# Fitting a nanobody to the helices of a Fido domain

This site posed a mixed chemical problem: leucine, valine and phenylalanine side chains, which favor burial, lay beside lysines and acidic residues, which need water or polar partners. The target was a Fido domain-containing protein from a Candidatus Woesearchaeota archaeon. Every structure and binding outcome here was computed, not measured.

Target: MFIEKDVINLNKLFSNGIIRNKGSLSFALSSIKNKGSLEQLSYLARAVITDHVFEDGNKRTAAVLIIAYFTEFEIGFDKERITKAVLDIAAKNITNIAKIRRMIKNVIR

Starting nanobody: EVQLVESGGGLVQAGGSLRLSCVASGINAEKTFLAWYRQPPGNERDWVATIFRKLELYADSVKGRFTVSRDNAKNTLYLQMNSLEPEDTATYYCWDANNSIWGQGTLVTVSS

The two are predicted to dock like this:
Amino acid sequence: MFIEKDVINLNKLFSNGIIRNKGSLSFALSSIKNKGSLEQLSYLARAVITDHVFEDGNKRTAAVLIIAYFTEFEIGFDKERITKAVLDIAAKNITNIAKIRRMIKNVIR
Amino acid sequence: EVQLVESGGGLVQAGGSLRLSCVASGINAEKTFLAWYRQPPGNERDWVATIFRKLELYADSVKGRFTVSRDNAKNTLYLQMNSLEPEDTATYYCWDANNSIWGQGTLVTVSS
Repeated sequence: MFIEKDVINLNKLFSNGIIRNKGSLSFALSSIKNKGSLEQLSYLARAVITDHVFEDGNKRTAAVLIIAYFTEFEIGFDKERITKAVLDIAAKNITNIAKIRRMIKNVIR
Repeated sequence: EVQLVESGGGLVQAGGSLRLSCVASGINAEKTFLAWYRQPPGNERDWVATIFRKLELYADSVKGRFTVSRDNAKNTLYLQMNSLEPEDTATYYCWDANNSIWGQGTLVTVSS
């Protein structure tokens, strides 16, 4: 799974890496016990997309994190569905983890 | 202690290809966030490409023409540049985000 520095460095490619909500990021990365799970990824996605961990580039950072997760575990996915899921989570301000997990799972081919 | 050494730059005609190398020492390239940047003459450094774990990421301006890769055994990051254009003329840098370290750069000149 990811460490905080990885997430920051990915945001630096699109923006400035400035964190506005460290608590949500730390919780997703350090406090979720089932490391490397889709559950943990769902908390990370909520942190970045809904809780706006970064000053800017949150949606792009979240999309790359989801892609990197599925790529790491060699799980087939639809890139356009990932983009749509990220945009929908952001637009609808979704906070429910079970719903976020289902939306992320739905990008699998 | 950490050093990044770029090589492979040179003069090439438009449409040509070059392969750049970034040899890392003092770090493990597989576990470090490394990226390619370029600085065109008189301009600021722009991100070009990075490899993050198994995922390749590219700036829009180079997608489909450039390929980033990493050889973990050689602790080396590569940038294969195809279909080069005069706009690709720049000094190309390897960047270590974790340590905030730049290489010295390698100059690529693309002539028309």

Numbering runs sequentially along each chain, with no antibody scheme. All edits were to the binder, each trial building on the best design so far, the template.

## 1. N28K, F33V, F52W

In CDR1, N28 had no steady contact, while F33 lay against target N9, L10 and L13. F52 in CDR2 covered target F2, D6, L10 and A68. The variant's predicted affinity was higher than the starting design's, and it became the template.

W52 kept the same partners, V33 let go of L10, and K28 stayed free. Binder A97 and S100 gained hydrogen bonds to target K12, although W47 left L13 and R53 left F2. The larger ring and smaller neighbor may have fitted better together, but no edit was isolated.

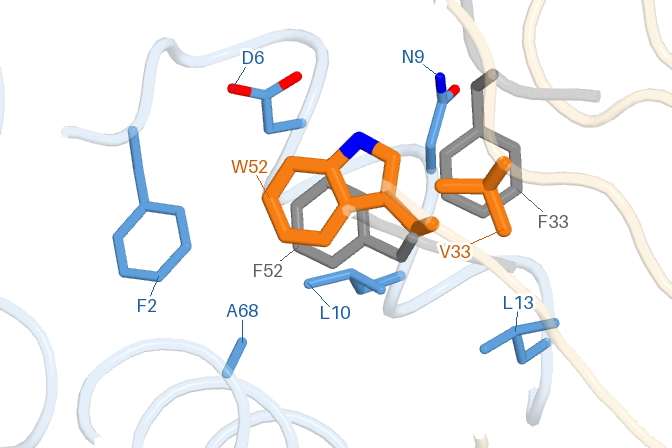
F52W and F33V near target F2, D6, N9, L10, L13 and A68, with old side chains gray, new ones orange and target residues blue. Throughout, dashed lines are the polar contacts of just the one model drawn; a bond that most other predictions lack is treated as absent in the text.

## 2. W95Y, A97E, N98W

In CDR3, W95 rested on target K12, A97 touched N9 and made a backbone hydrogen bond to K12, and N98 touched K5 and hydrogen-bonded to N9. In predicted binding, this was a long step backward.

No reliable pose emerged. Crowding around N9 was a plausible cause.

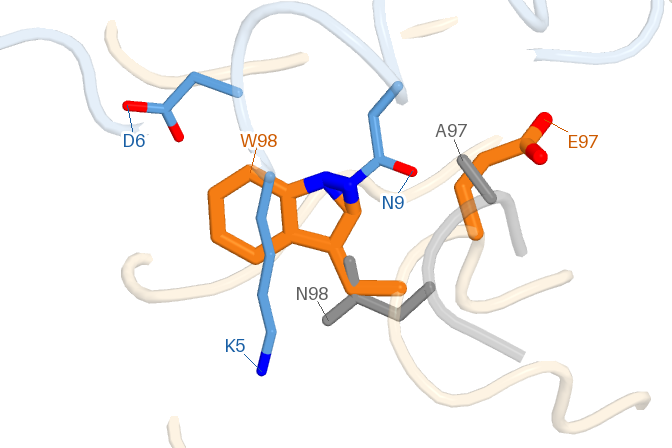
N98W and A97E near target K5, D6 and N9.

## 3. T32V, A97R

T32 only grazed target N9, while A97 sat against N9 and K12. The predicted verdict was strongly detrimental.

The binder could not be placed confidently. With both glutamate and arginine faring poorly at 97, size seemed a likelier problem than the sign of the charge.

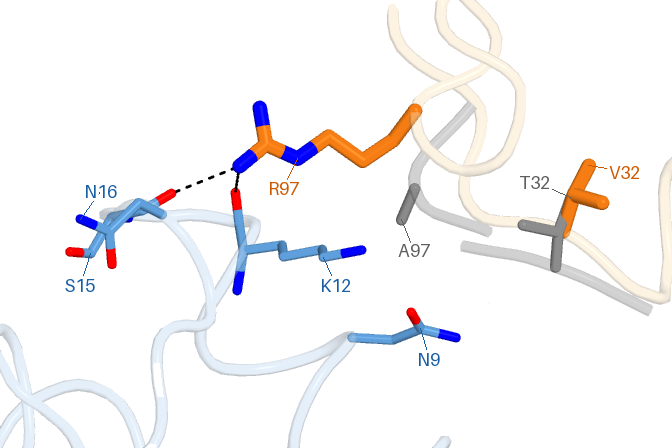
A97R and T32V near target N9, K12, S15 and N16.

## 4. L55F, N98R

L55 in CDR2 lay on target I67 and A68, and N98 met K5 and N9. The pair was predicted to weaken affinity greatly.

F55 moved onto V64 and I67, and binder L57 lost V64. R98 gave up the N9 hydrogen bond and put positive charge near K5. Either disturbance could have outweighed a new salt bridge from binder R53 to target E72.

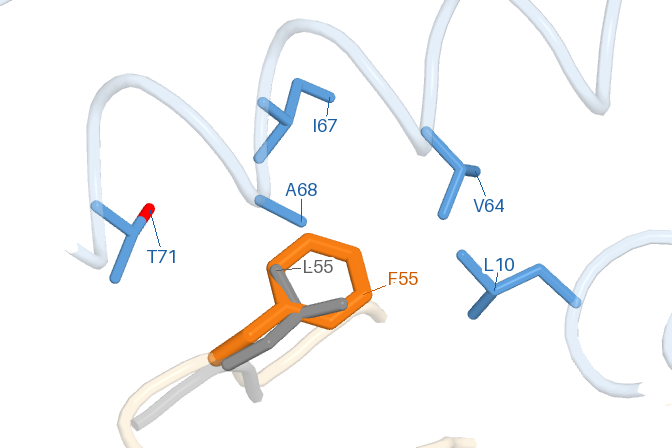
L55F near target V64, I67, A68 and T71.

## 5. T32K, L55F, S100T

T32 brushed target N9, L55 covered I67 and A68, and S100 hydrogen-bonded to K12. Binding was expected to fall far below the template's.

K32 approached the like-charged target K5, and T100 scarcely reached K12. F55 traded I67 for V64 and T71, suggesting that the ring could not reproduce leucine's fit.

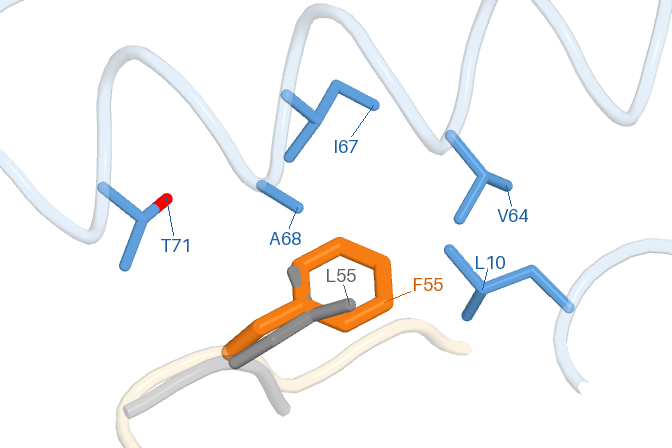
L55F near target L10, V64, I67, A68 and T71.

## 6. T32I, S100G

These edits replaced T32's glancing contact with target N9 and S100's hydrogen bond to K12. Computed affinity came out lower.

Neither new residue held a steady contact. Losing the serine hydroxyl may have mattered, as may glycine's extra flexibility.

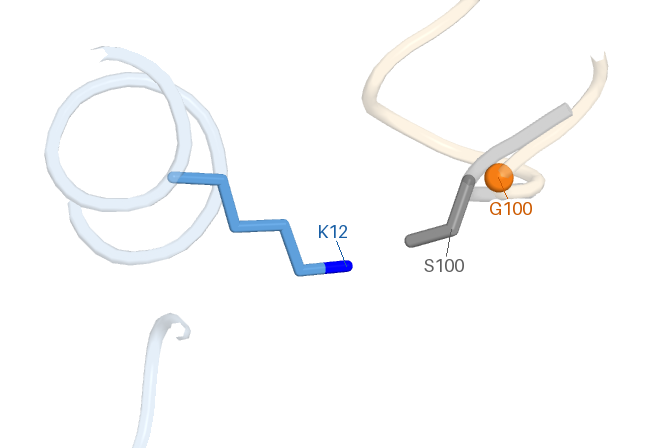
S100G near target K12.

## 7. T32N, Y58E

T32 was at the edge of target N9, and Y58 in CDR2 had no lasting contact. Predicted affinity exceeded the template's, so both edits were carried forward.

Neither N32 nor E58 engaged the target steadily, and binder N98 slipped off K5, so the contacts did not explain the gain. In this template's model, binder V33 also touched L10, L57 spanned V64, I67 and K79, and S100 only grazed K12.

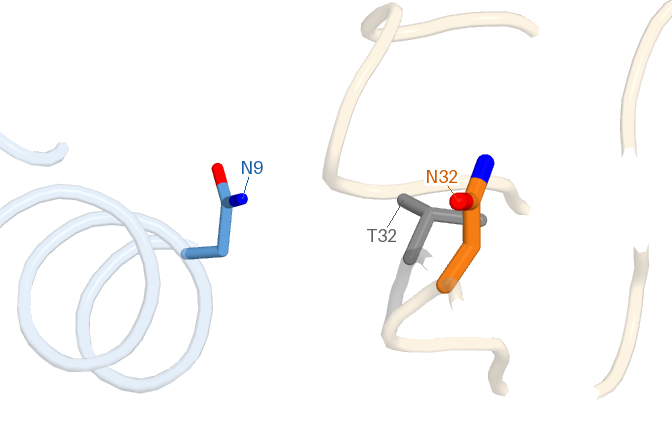
T32N near target N9.

## 8. V33G, W52R, L55P

V33 covered target N9, L10 and L13; W52 covered F2, D6, L10 and A68; L55 covered I67 and A68. For modelled binding, this was a major setback.

No dependable pose remained. The edits probably stripped too much nonpolar surface, and proline may also have distorted CDR2.

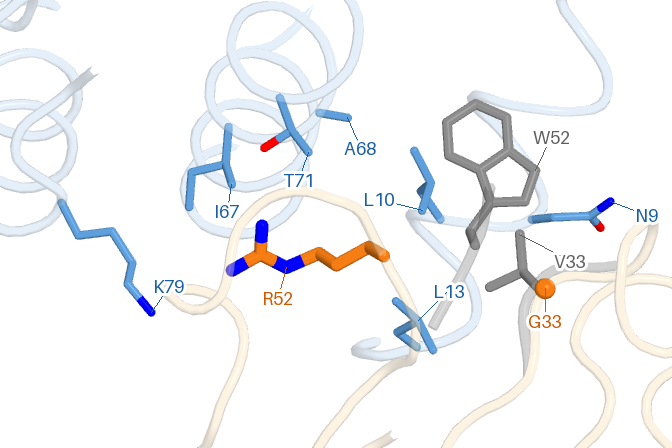
W52R and V33G near target N9, L10, L13 and A68, with the variant laid onto the template's pose.

## 9. T50M, L55W, L57Y

T50 touched target L13, L55 lay on I67 and A68, and L57 on V64, I67 and K79. The combination was computed to be highly detrimental.

The model settled on no convincing pose. All the replacements were larger, so CDR2 may have become too bulky to seat against the helices.

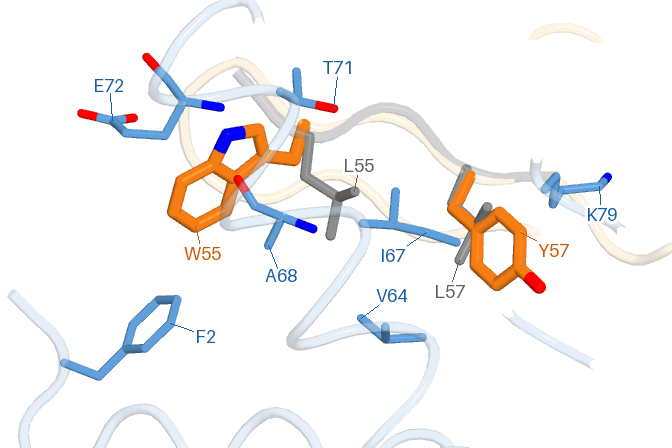
L55W and L57Y near target V64, I67, A68, T71 and K79.

## 10. L57Y, A97H

L57 reached target V64, I67 and K79, while A97 met N9 and K12. These edits sharply weakened predicted affinity.

The pose shifted. Y57 lay on F14 and V64, and H97 touched K12 and N16 and hydrogen-bonded to the S15 backbone. Binder V33 lost L10 and L13, and framework Y37 lost its hydrogen bond to the L13 backbone. The rings apparently found partners at the expense of the original fit.

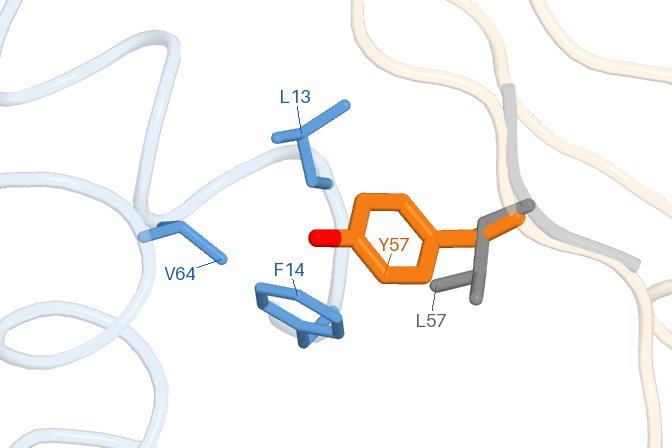
L57Y near target L13, F14 and V64, with the old binder laid onto the new pose.

## 11. A29V, K31D, S100R

A29 and K31 had no steady contacts, and S100 skimmed target K12. Binding was expected to drop steeply relative to the template.

V29 and D31 stayed clear of the target. R100 hydrogen-bonded to the N16 backbone but brought positive charge near K12, and binder A97 lost its backbone bond to K12. That disruption may have been the main cost.

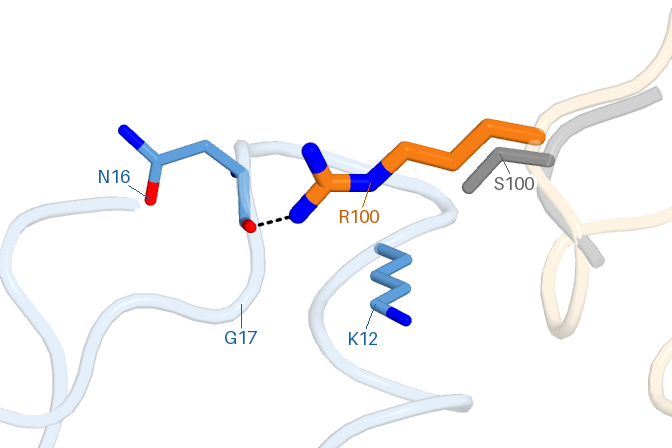
S100R near target K12, N16 and G17.

## 12. T50S, R53I, N98R

T50 touched target L13, R53 formed a salt bridge with D6, and N98 hydrogen-bonded to N9. Predicted affinity ended up much lower.

There was no trustworthy pose. Isoleucine could not pair with D6 and serine offered L13 less surface, so several supports probably weakened at once.

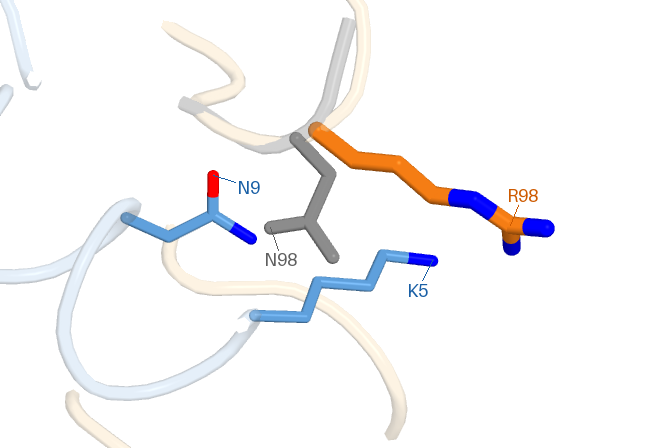
N98R near target K5 and N9, with the variant laid onto the template's pose.

## 13. E56Q, L57D, S100K

E56 had no stable partner, L57 lay across target V64, I67 and K79, and S100 brushed K12. The variant's modelled affinity was below the template's.

Q56 stayed free. Binder D57 and D60 formed salt bridges with K79, while K100 lay against K12 and hydrogen-bonded to the N16 backbone. However, position 57 lost V64 and I67, binder W47 lost F14, and W95 lost K12 and L13. The new polar contacts apparently did not repay the lost packing.

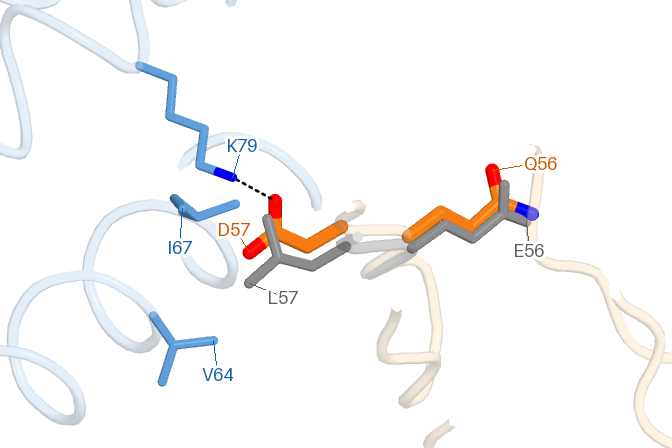
L57D and E56Q near target V64, I67 and K79.

## 14. T50I, L55Y, L57D

T50 rested on target L13, L55 on I67 and A68, and L57 on V64, I67 and K79. In binding terms, the prediction was a large step back.

I50 kept L13, Y55 added V64, and D57 again paired with K79, while binder W47 lost F14. Aspartate beside a nonpolar patch and bulk at 55 were plausible costs, though the contacts hardly explained so large a drop.

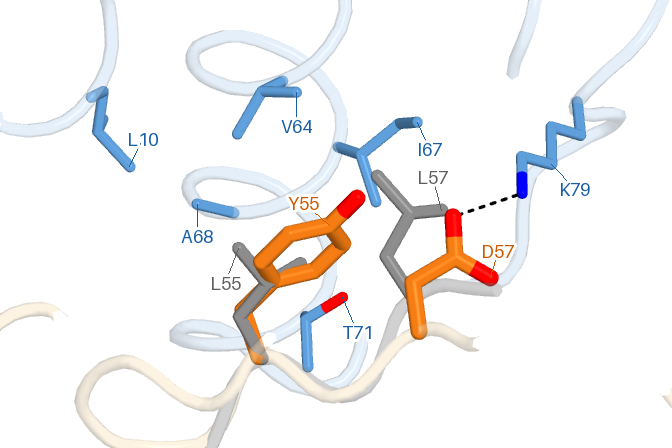
L55Y and L57D near target V64, I67, A68 and K79.

## 15. W52I, N98Q

W52 spread over target F2, D6, L10 and A68, and N98 hydrogen-bonded to N9. The computed verdict was severely detrimental.

No pose could be assigned with confidence, even though the edits preserved nonpolar and amide character. Shape probably mattered: isoleucine lacks a broad face, and glutamine carries its amide farther out.

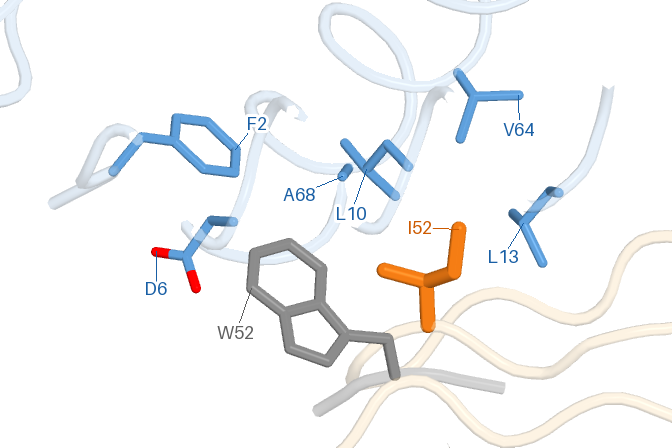
W52I near target F2, D6, L10 and A68.

## 16. K31D, E56R

Neither K31 nor E56 had a steady target contact. The edits left predicted affinity about where it was, and the template was kept.

The new residues also stayed unengaged, though binder W47 lost F14. Charge reversal seemed tolerable here, which made K31D a less likely culprit in trial 11.

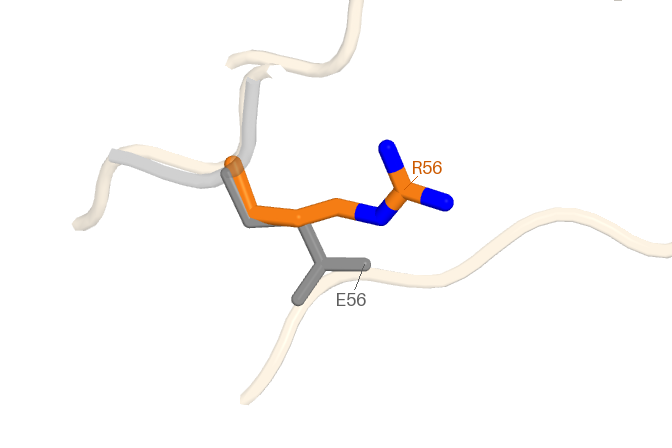
E56R, with no target residue close enough to draw.

## 17. R53T, N98I, S100T

R53 paired with target D6, N98 bonded to N9, and S100 lightly touched K12. Binding was expected to decrease greatly.

The prediction gave no credible pose. As in trial 12, removing the salt bridge and the amide together probably deprived the binder of its polar anchors.

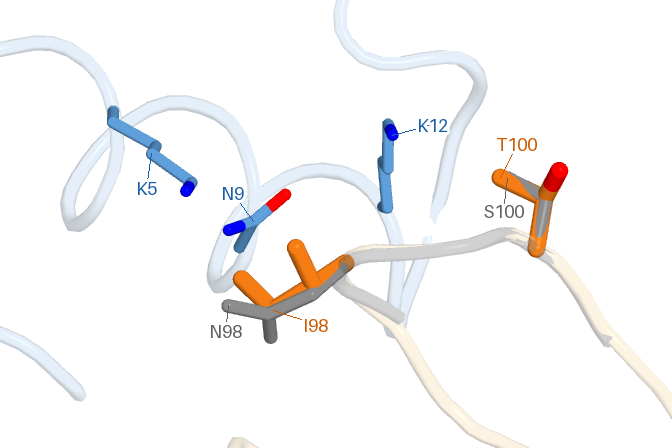
N98I and S100T near target K5, N9 and K12, with the variant laid onto the template's pose.

## 18. R53Y, N98G

R53 supplied the salt bridge to target D6, and N98 the hydrogen bond to N9. Modelled affinity proved far lower.

Y53 found no steady partner, and G98 only grazed N9. This again pointed to those polar interactions, without separating their contributions.

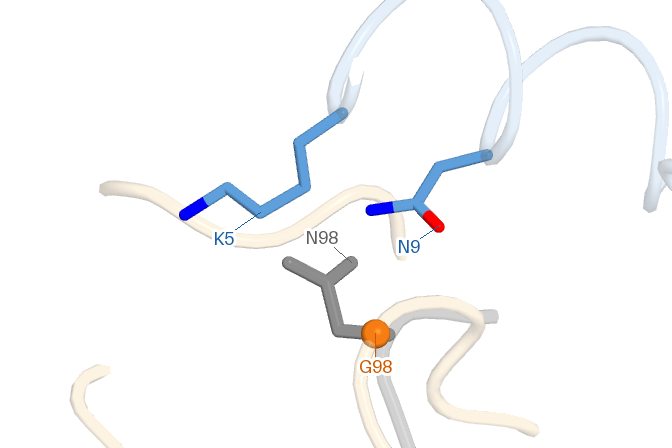
N98G near target K5 and N9.

## What this target wants

The best design came from trial 7 and carried N28K, T32N, F33V, F52W and Y58E. It was predicted to bind far better than the start, with a confidently modelled interface.

Final nanobody: EVQLVESGGGLVQAGGSLRLSCVASGIKAEKNVLAWYRQPPGNERDWVATIWRKLELEADSVKGRFTVSRDNAKNTLYLQMNSLEPEDTATYYCWDANNSIWGQGTLVTVSS

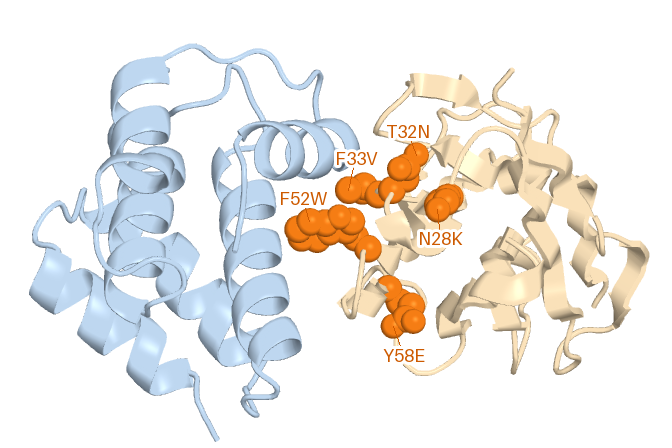
The final complex, with the target pale blue, the binder pale orange and side chains differing from the start as orange spheres.

The predictions favored a closely fitted nonpolar center: a broad aromatic at binder 52 over target F2, L10 and A68, compact V33 and T50 against L13, and leucines at 55 and 57 along V64, I67 and A68. Binder W47 and W95 added cover over target F14, K12 and L13.

Around that center, they favored binder R53 and K54 opposite target D6 and E74, N98's short amide at N9, Y37's hydrogen bond to the L13 backbone, and a small residue at 97 with its backbone bonded to K12.

They disfavored aromatics at 55 or 57, aspartate at 57, larger residues at 97, replacing R53 or N98, and added positive charge near target K5 or K12. Because edits always came in groups, these preferences remain inferences, strongest where different combinations agreed.